The target is the constitutive methylated-DNA--protein-cysteine methyltransferase from Eubacteriales.

Target sequence: MSGYDLVTDSPTKRIYEAVKRIPKGHVATYGKIAEMAGDHRMARAVGNALHKNPDPEHIPCFRVVNAKGELAGAFAFGGEDVQAELLRADGVEVINGRVDLEKYGICVCGNLGKNSGRY

Starting binder: MSRRVYRRNRRRAIRMLRRDDAPASQELARALEARDLPRILRAGERYMEAARRGEVPEGPLAMIVLFILKFVRQELRAAGISPAAVLANQ

Computed backbone of the complex, before any changes:
């Protein structure tokens, strides 16, 4: 099986695939998405890819926040108010433009390695 | 979802859509101007399809449209109108 050719390894495609893995009710940081896409140094590239997202219904970029849990605002997501409303519809609390990463971050133990059966 | 946030972003979306000559953009702008919820749902879904095909500008407008469509579906359901039935009657 030699099907993992260069097409499936596009940085932008890997970024979108990583974003698709953020479950409803959770958020991820730009750095976490870069790490999941195979290169933790690509956090700025993540932001640029999310800004160009043509399919937010299936690539939920509104679930991406910065390392402090702060929303991106108009640059990438149509506005802080839009991003906040989409997160609230997911059941994520947004207070003063910020999300509590301890509460809503994707798999806290994922940064520590194996999660015993949770995604 | 906040009606105030919807109203603000409805106006913003109209301005952004009117800067683009694509038929999907102009039809969604007209539906938003008319405040016609079933028409907004139909035109917005067509806009999202056009965005996936690369036929309208990339960027944050698709995110605003996603929010608008979620809000409109919520309002239609609250009025006893099935969003699925609206889309089936295109």
């Amino acid at each position: 099986m030699s099907g993992y050719d260069l097409v499936t390894d596009s940085p932008t495609k890997r970024i979108y695939e990583a974003v698709k893995r953020i479950p409803k009710g959770h958020v991820a940081t730009y750095g976490k998405i870069a790490e999941m896409a195979g290169d933790h140094r690509m956090a700025r590239a993540v932001g640029n890819a999310l800004h160009k997202n043509p399919d937010p219904e299936h690539i939920p970029c509104f679930r991406v926040v910065n390392a402090k849990g702060e929303l991106a605002g108009a640059f990438a997501f149509g506005g802080e108010d839009v991003q906040a409303e989409l997160l609230r519809a997911d059941g994520v609390e947004v207070i003063n433009g910020r999300v509590d990463l301890e509460k809503y971050g994707i798999c806290v133990c994922g940064n520590l390695g194996k999660n015993s059966g949770r995604y | 979802m906040s009606r105030r946030v919807y109203r603000r972003n409805r106006r913003r979306a109209i301005r952004m859509l009117r800067r683009d000559d694509a038929p999907a953009s102009q039809e969604l702008a007209r539906a938003l101007e008319a405040r016609d919820l079933p028409r907004i749902l139909r035109a917005g879904e067509r806009y999202m399809e056009a965005a996936r095909r690369g036929e309208v500008p990339e960027g944050p407008l698709a995110m605003i449209v996603l929010f608008i469509l979620k809000f409109v579906r919520q309002e239609l359901r609250a009025a006893g109108i099935s969003p699925a039935a609206v889309l089936a009657n295109q």

The structures and outcomes described here all come from computational predictions of the interface, not from measurements.

## Round 1: Ala62

Swapping in glycine for the binder's Ala62 is predicted to leave a far weaker binder, with no reliable docking arrangement. Ala62, in helix 4, rests against the target's Pro56. Glycine removes that methyl group and tends to destabilize helices, and either effect could be responsible. The starting design remains the parent sequence.

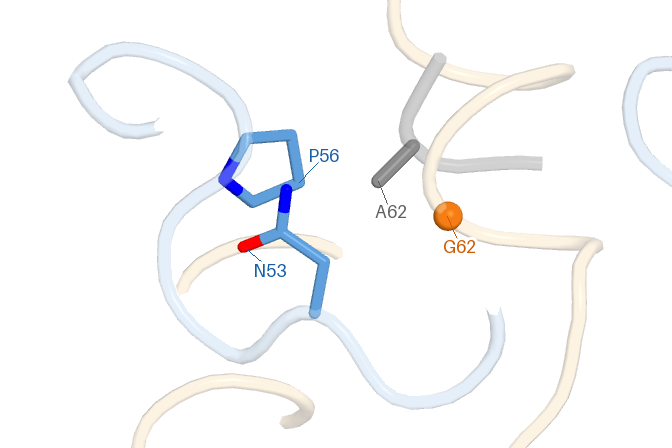
Glycine in place of Ala62, with the old side chain gray, the new residue orange and the target's Asn53 and Pro56 blue. The close-ups each come from a single predicted structure, whose polar contacts are dashed; the description keeps to bonds found in a majority of the models.

## Round 2: Met1

Lysine in place of Met1 renders the binder less sticky in the model, and is dropped. This terminal methionine only grazes the target's Glu85 and Ala89, and lysine brushes Glu85 alone. The binder's Ser2 now bonds to Glu85 through its side chain instead of its backbone, Asn9 leaves the target's Val82, and Arg52 reaches the target's His58. These scattered shifts offer no clear cause.

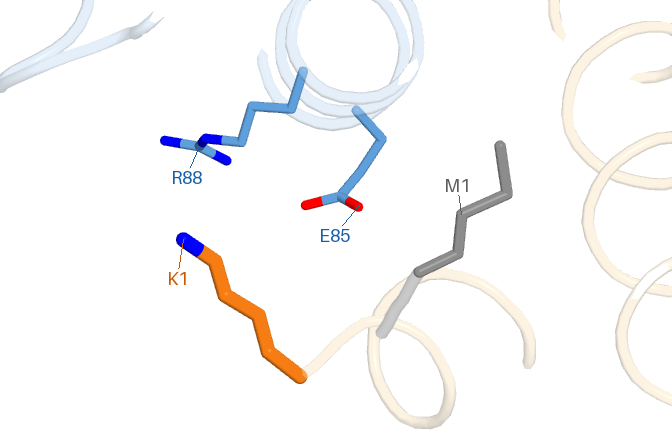
Lysine in place of Met1 near the target's Glu85 and Arg88, with the old binder overlaid on the new pose.

## Round 3: Asn9

The substitution under test is arginine in place of Asn9, and the predicted binding is much looser than for the parent sequence. Asn9, in helix 1, hydrogen-bonds to the target's Asp81 and lies against Val82. Arginine might seem a natural partner for aspartate, but the variant cannot be placed with confidence, perhaps because the side chain is too long for this spot.

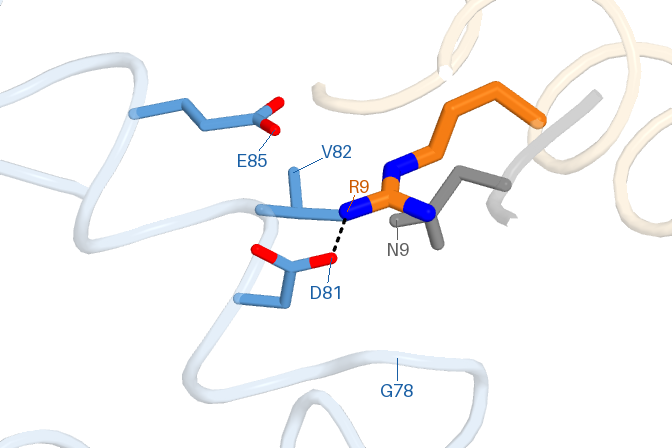
Arginine in place of Asn9, beside the target's Gly78, Asp81, Val82 and Glu85.

## Round 4: Arg52

Putting valine in place of Arg52 is expected to weaken binding greatly, and the pose becomes uncertain. From helix 3, Arg52 lies along the target's Asp55 and forms salt bridges with both Asp55 and Glu57. Short, neutral valine has neither the reach nor the charge to serve this acidic loop, which probably explains the loss.

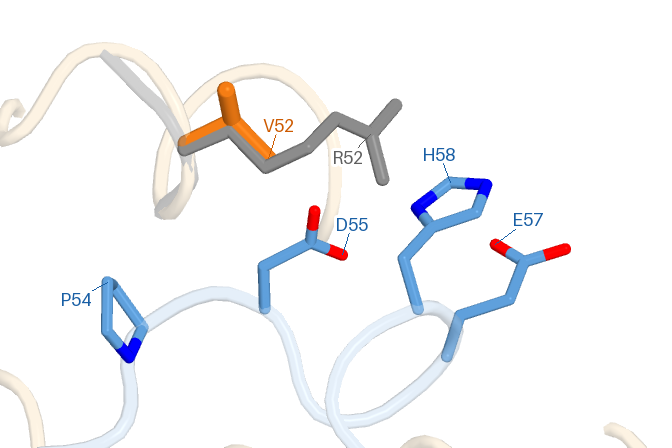
Valine in place of Arg52, overlaid on the earlier pose near the target's Asp55 and Glu57.

## Round 5: Phe67

Isoleucine in place of Phe67 makes the modelled binder far less sticky, with no dependable binding mode. The phenyl ring, on helix 4, covers Val82, Glu85 and Leu86 along a target helix. Isoleucine is also hydrophobic, but it is smaller and likely cannot span the same surface.

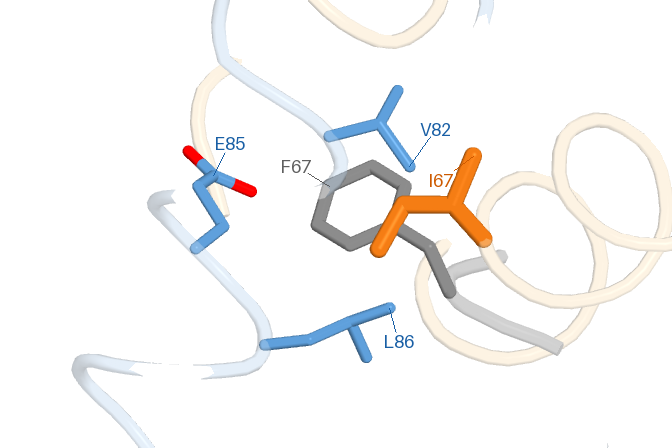
Isoleucine in place of Phe67, facing the target's Val82, Glu85 and Leu86.

## Round 6: Ala51

Here the candidate is glutamate in place of Ala51, and it is computed to bind much more loosely than the parent sequence. Ala51, in helix 3, just brushes the target's Pro54. No trustworthy complex emerges, but a longer, negative side chain plausibly fits badly beside a loop that already carries Asp55 and Glu57.

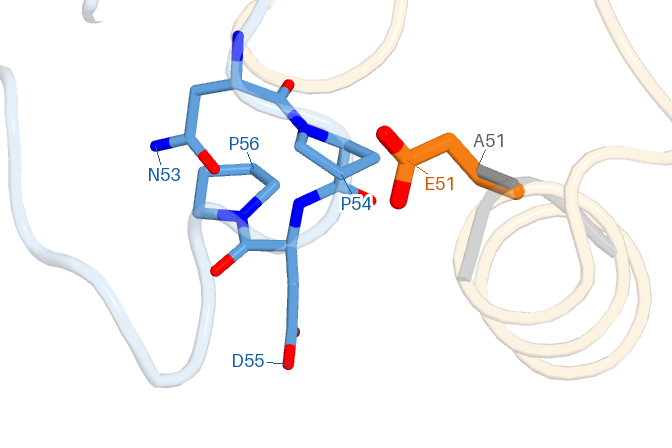
Glutamate in place of Ala51, overlaid on the earlier pose beside the target's Asn53 to Pro56.

## Round 7: Phe67

Swapping in leucine for Phe67 should leave a much weaker binder, according to the prediction. Leucine keeps the target's Glu85 and Leu86 but misses Val82. Helix 1 also loses ground: Val5 leaves the target's Asp81, Asn9 leaves Val82, and Ser2 gives up its backbone bond to Glu85. Taken with isoleucine, this suggests that the full ring is needed to seat this side of the binder.

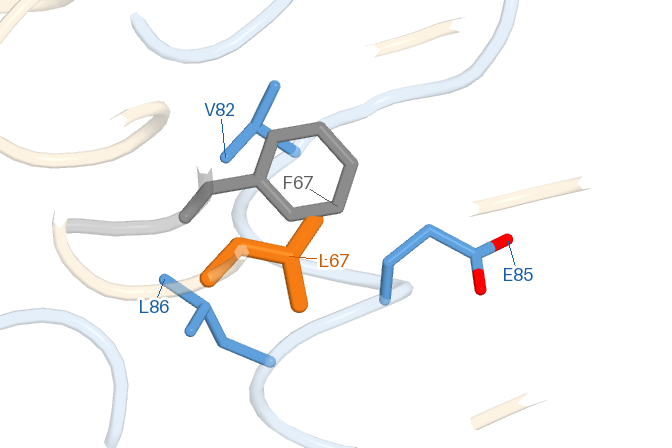
Leucine in place of Phe67, facing the target's Val82, Glu85 and Leu86.

## Round 8: Arg52

Glutamate in place of Arg52 renders the binder far less sticky in the calculation, and its placement is unreliable. Reversing the charge removes the salt bridges to the target's Asp55 and Glu57, and would presumably put repulsion in their place.

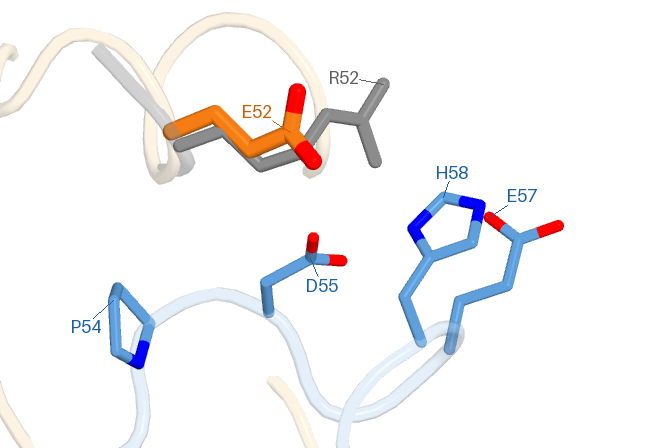
Glutamate in place of Arg52, overlaid on the earlier pose near the target's Asp55 and Glu57.

## Round 9: Arg52

With methionine in place of Arg52 under evaluation, predicted binding is much looser than for the parent sequence, again without a credible pose. Methionine is long and flexible enough to lie along the target's Asp55, but it cannot form salt bridges. Length alone appears insufficient, which points to the positively charged tip of arginine.

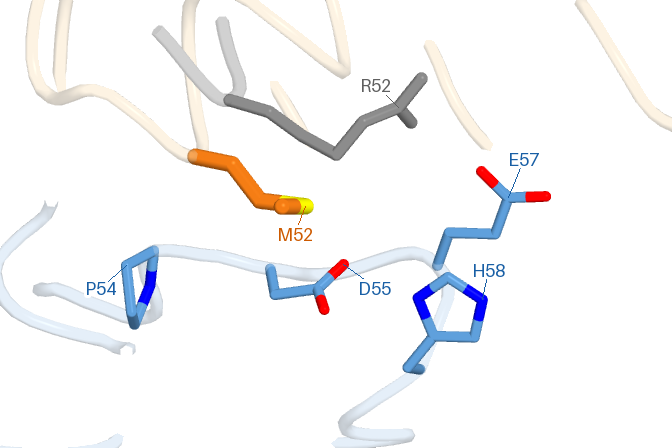
Methionine in place of Arg52, near the target's Pro54, Asp55, Glu57 and His58.

## Round 10: Met1

Introducing histidine in place of Met1 leaves a weaker predicted binder. The light contacts with the target's Glu85 and Ala89 vanish, and histidine finds no lasting partner. As with lysine, the binder's Ser2 trades its backbone bond to Glu85 for a side-chain bond. That shared shift may matter, though the evidence is thin.

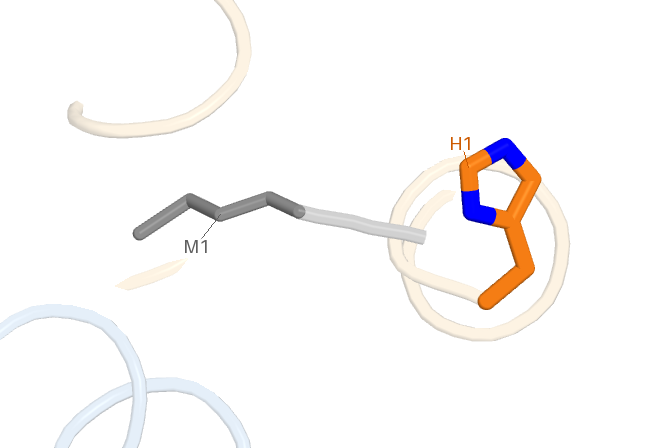
Histidine in place of Met1, with the old binder overlaid on the new pose and no target residue close enough to draw.

## Round 11: Arg12

Methionine in place of Arg12 makes the binder much less sticky in the model, leaving its position on the target in doubt. Arg12 reaches from helix 1 to hydrogen-bond with the backbone of Gly78, in a target loop. The methionine side chain cannot donate that bond, so a polar anchor is probably lost.

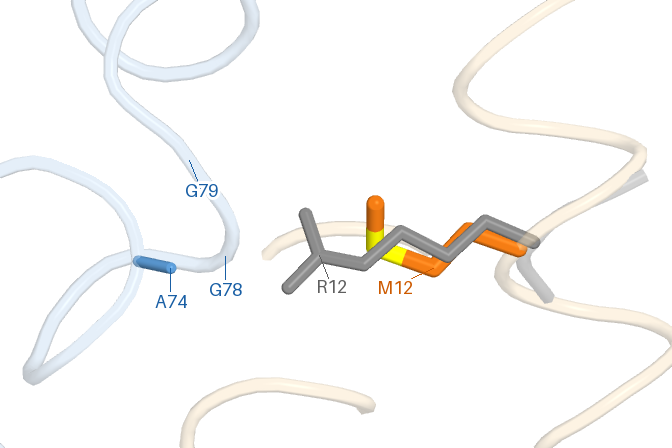
Methionine in place of Arg12, overlaid on the earlier pose near the target's Ala74, Gly78 and Gly79.

## Round 12: Ile64

This round tests leucine in place of Ile64, and the result is a far looser predicted binder than the parent sequence. Ile64, in helix 4, sits snugly on the target's Gly78, whereas leucine only skims Gly78 and Val82. The binder's Val5 also loses the target's Asp81 and Glu85, and Ser2 loses its backbone bond. Since the two side chains are isomers, shape is the likely issue. The parent sequence is still the starting design.

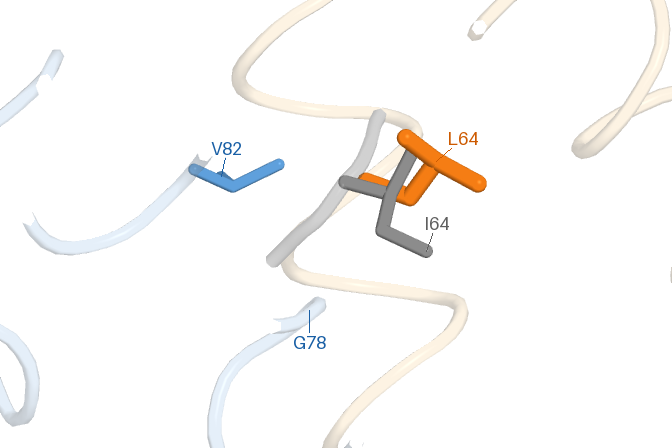
Leucine in place of Ile64, beside the target's Gly78 and Val82.

## Round 13: Glu58

Swapping in arginine for Glu58 is predicted to give a stronger binder, and this becomes the parent sequence. In the loop before helix 4, glutamate touches the target's Lys52. Arginine keeps that contact and adds Pro54, while the binder's Met48 gains contact with the target's Glu57. Arginine beside lysine looks unpromising, but the wider contact and the acidic residues farther along the target loop may outweigh any repulsion.

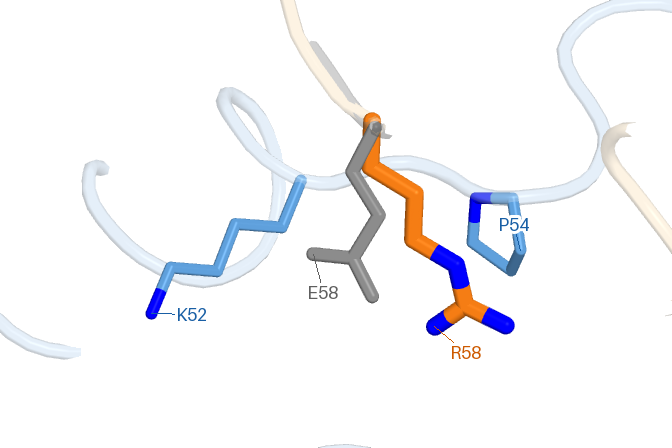
Arginine in place of Glu58, beside the target's Lys52 and Pro54.

## Round 14: Arg52

Asparagine in place of Arg52 renders the new parent sequence far less sticky in the prediction. Asparagine still touches and hydrogen-bonds to the target's Asp55, but both salt bridges go, as does a backbone-to-backbone bond with Pro54. The binder's Arg58 also slips off the target's Lys52, and Met63 and Leu66 lose the target's Leu86. A neutral hydrogen bond seems a poor substitute for charge pairing, so arginine stays.

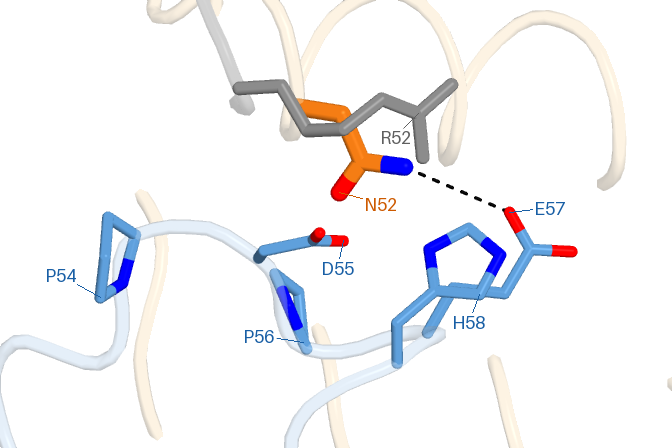
Asparagine in place of Arg52, beside the target's Pro54 to His58.

## Round 15: Ala51

Glutamate in place of Ala51 is now evaluated alongside Arg58, and modelled binding is much looser than for the parent sequence. Alanine's faint contact with the target's Pro54 again gives way to an unresolved pose. The added positive charge does not rescue glutamate, consistent with a local problem of size or charge.

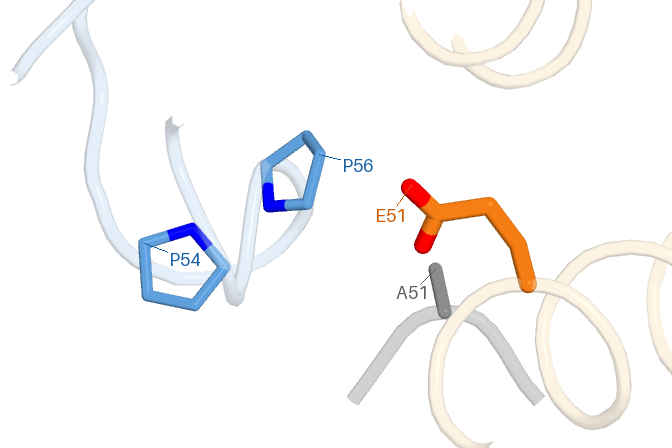
Glutamate in place of Ala51, near the target's Pro54 and Pro56.

## Round 16: Ala51

Putting serine in place of Ala51 is expected to leave a stronger binder. Where alanine merely brushes the target's Pro54, serine hydrogen-bonds to its backbone, although the binder's Met48 loses its contact with Glu57. Unlike glutamate, serine is small, neutral and able to donate to a backbone carbonyl, which likely accounts for the gain. The parent sequence now carries Ser51 and Arg58.

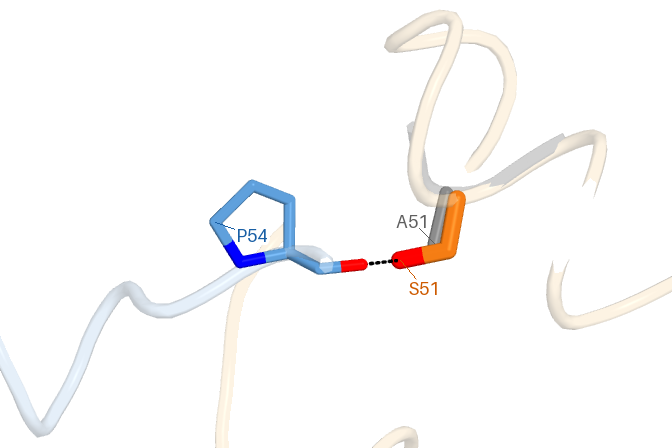
Serine in place of Ala51, beside the target's Pro54.

## Round 17: Ala62

Arginine in place of Ala62 makes the computed binder far less sticky, and is not kept. Alanine's close fit on the target's Pro56 becomes glancing contact with Lys52, Asn53, Pro54 and Pro56. The binder's Pro60 gains the target's Phe75, but Arg58 loses Pro54. Together with glycine, this suggests a site that suits a methyl group and has little room for more.

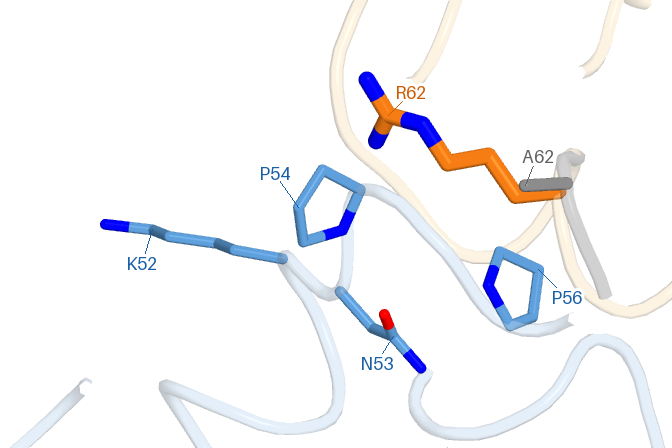
Arginine in place of Ala62, near the target's Lys52, Asn53, Pro54 and Pro56.

## Round 18: Arg8

The substitution being evaluated is serine in place of Arg8, and predicted binding is about as tight as for the parent sequence. Arg8, in helix 1, forms a salt bridge with the target's Asp81, while serine makes no persistent contact. That bridge appears dispensable, perhaps because the binder's Asn9 also engages Asp81. With nothing gained, Arg8 is retained.

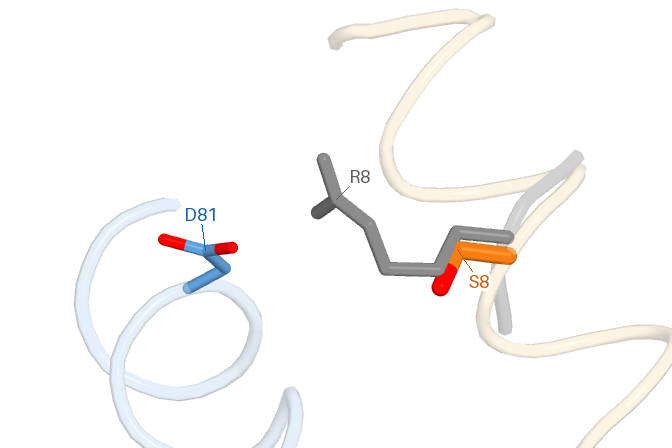
Serine in place of Arg8, near the target's Asp81.

## What the predictions favor

The best design is the one from round 16, with serine in place of Ala51 and arginine in place of Glu58. It has a confidently modelled interface and is predicted to bind far better than the starting design.

Final binder: MSRRVYRRNRRRAIRMLRRDDAPASQELARALEARDLPRILRAGERYMEASRRGEVPRGPLAMIVLFILKFVRQELRAAGISPAAVLANQ

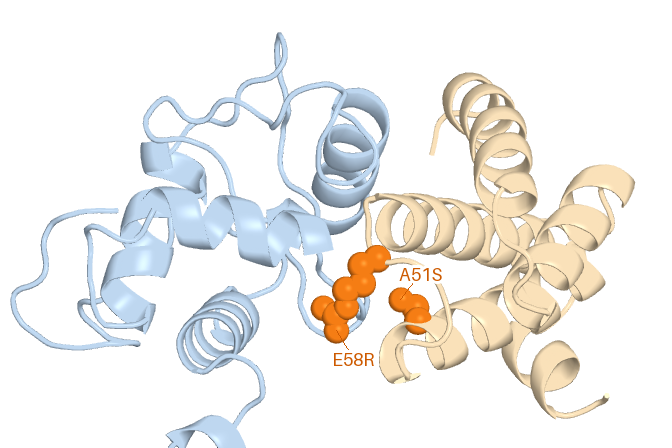
The final complex, with the target pale blue, the binder pale orange and the substituted Ser51 and Arg58 as orange spheres.

Along the target loop from Lys52 to Glu57, the predictions favor arginine at binder position 52 to pair with Asp55 and Glu57, and alanine at 62 against Pro56. They also reward side chains that reach the loop's backbone: Ser51 bonds to Pro54, and in the final model Arg58 bonds to Lys52.

Across the target's Gly78 and the helix from Asp81 to Leu86, the preferred binder residues are Phe67 for its broad ring, Ile64 for its shape, and Arg12 and Asn9 for their hydrogen bonds. Between the two regions, the binder's Met63 and Leu66 cover the target's Pro56, Phe62 and Leu86, though neither is tested by substitution.

The models argue against glutamate at binder position 51, neutral or acidic residues at 52, glycine at 62, and arginine at 9 or 62. Even conservative hydrophobic swaps at 64 and 67 fare badly. Met1 does better than lysine or histidine, for unclear reasons, while Arg8 can give way to serine at little predicted cost.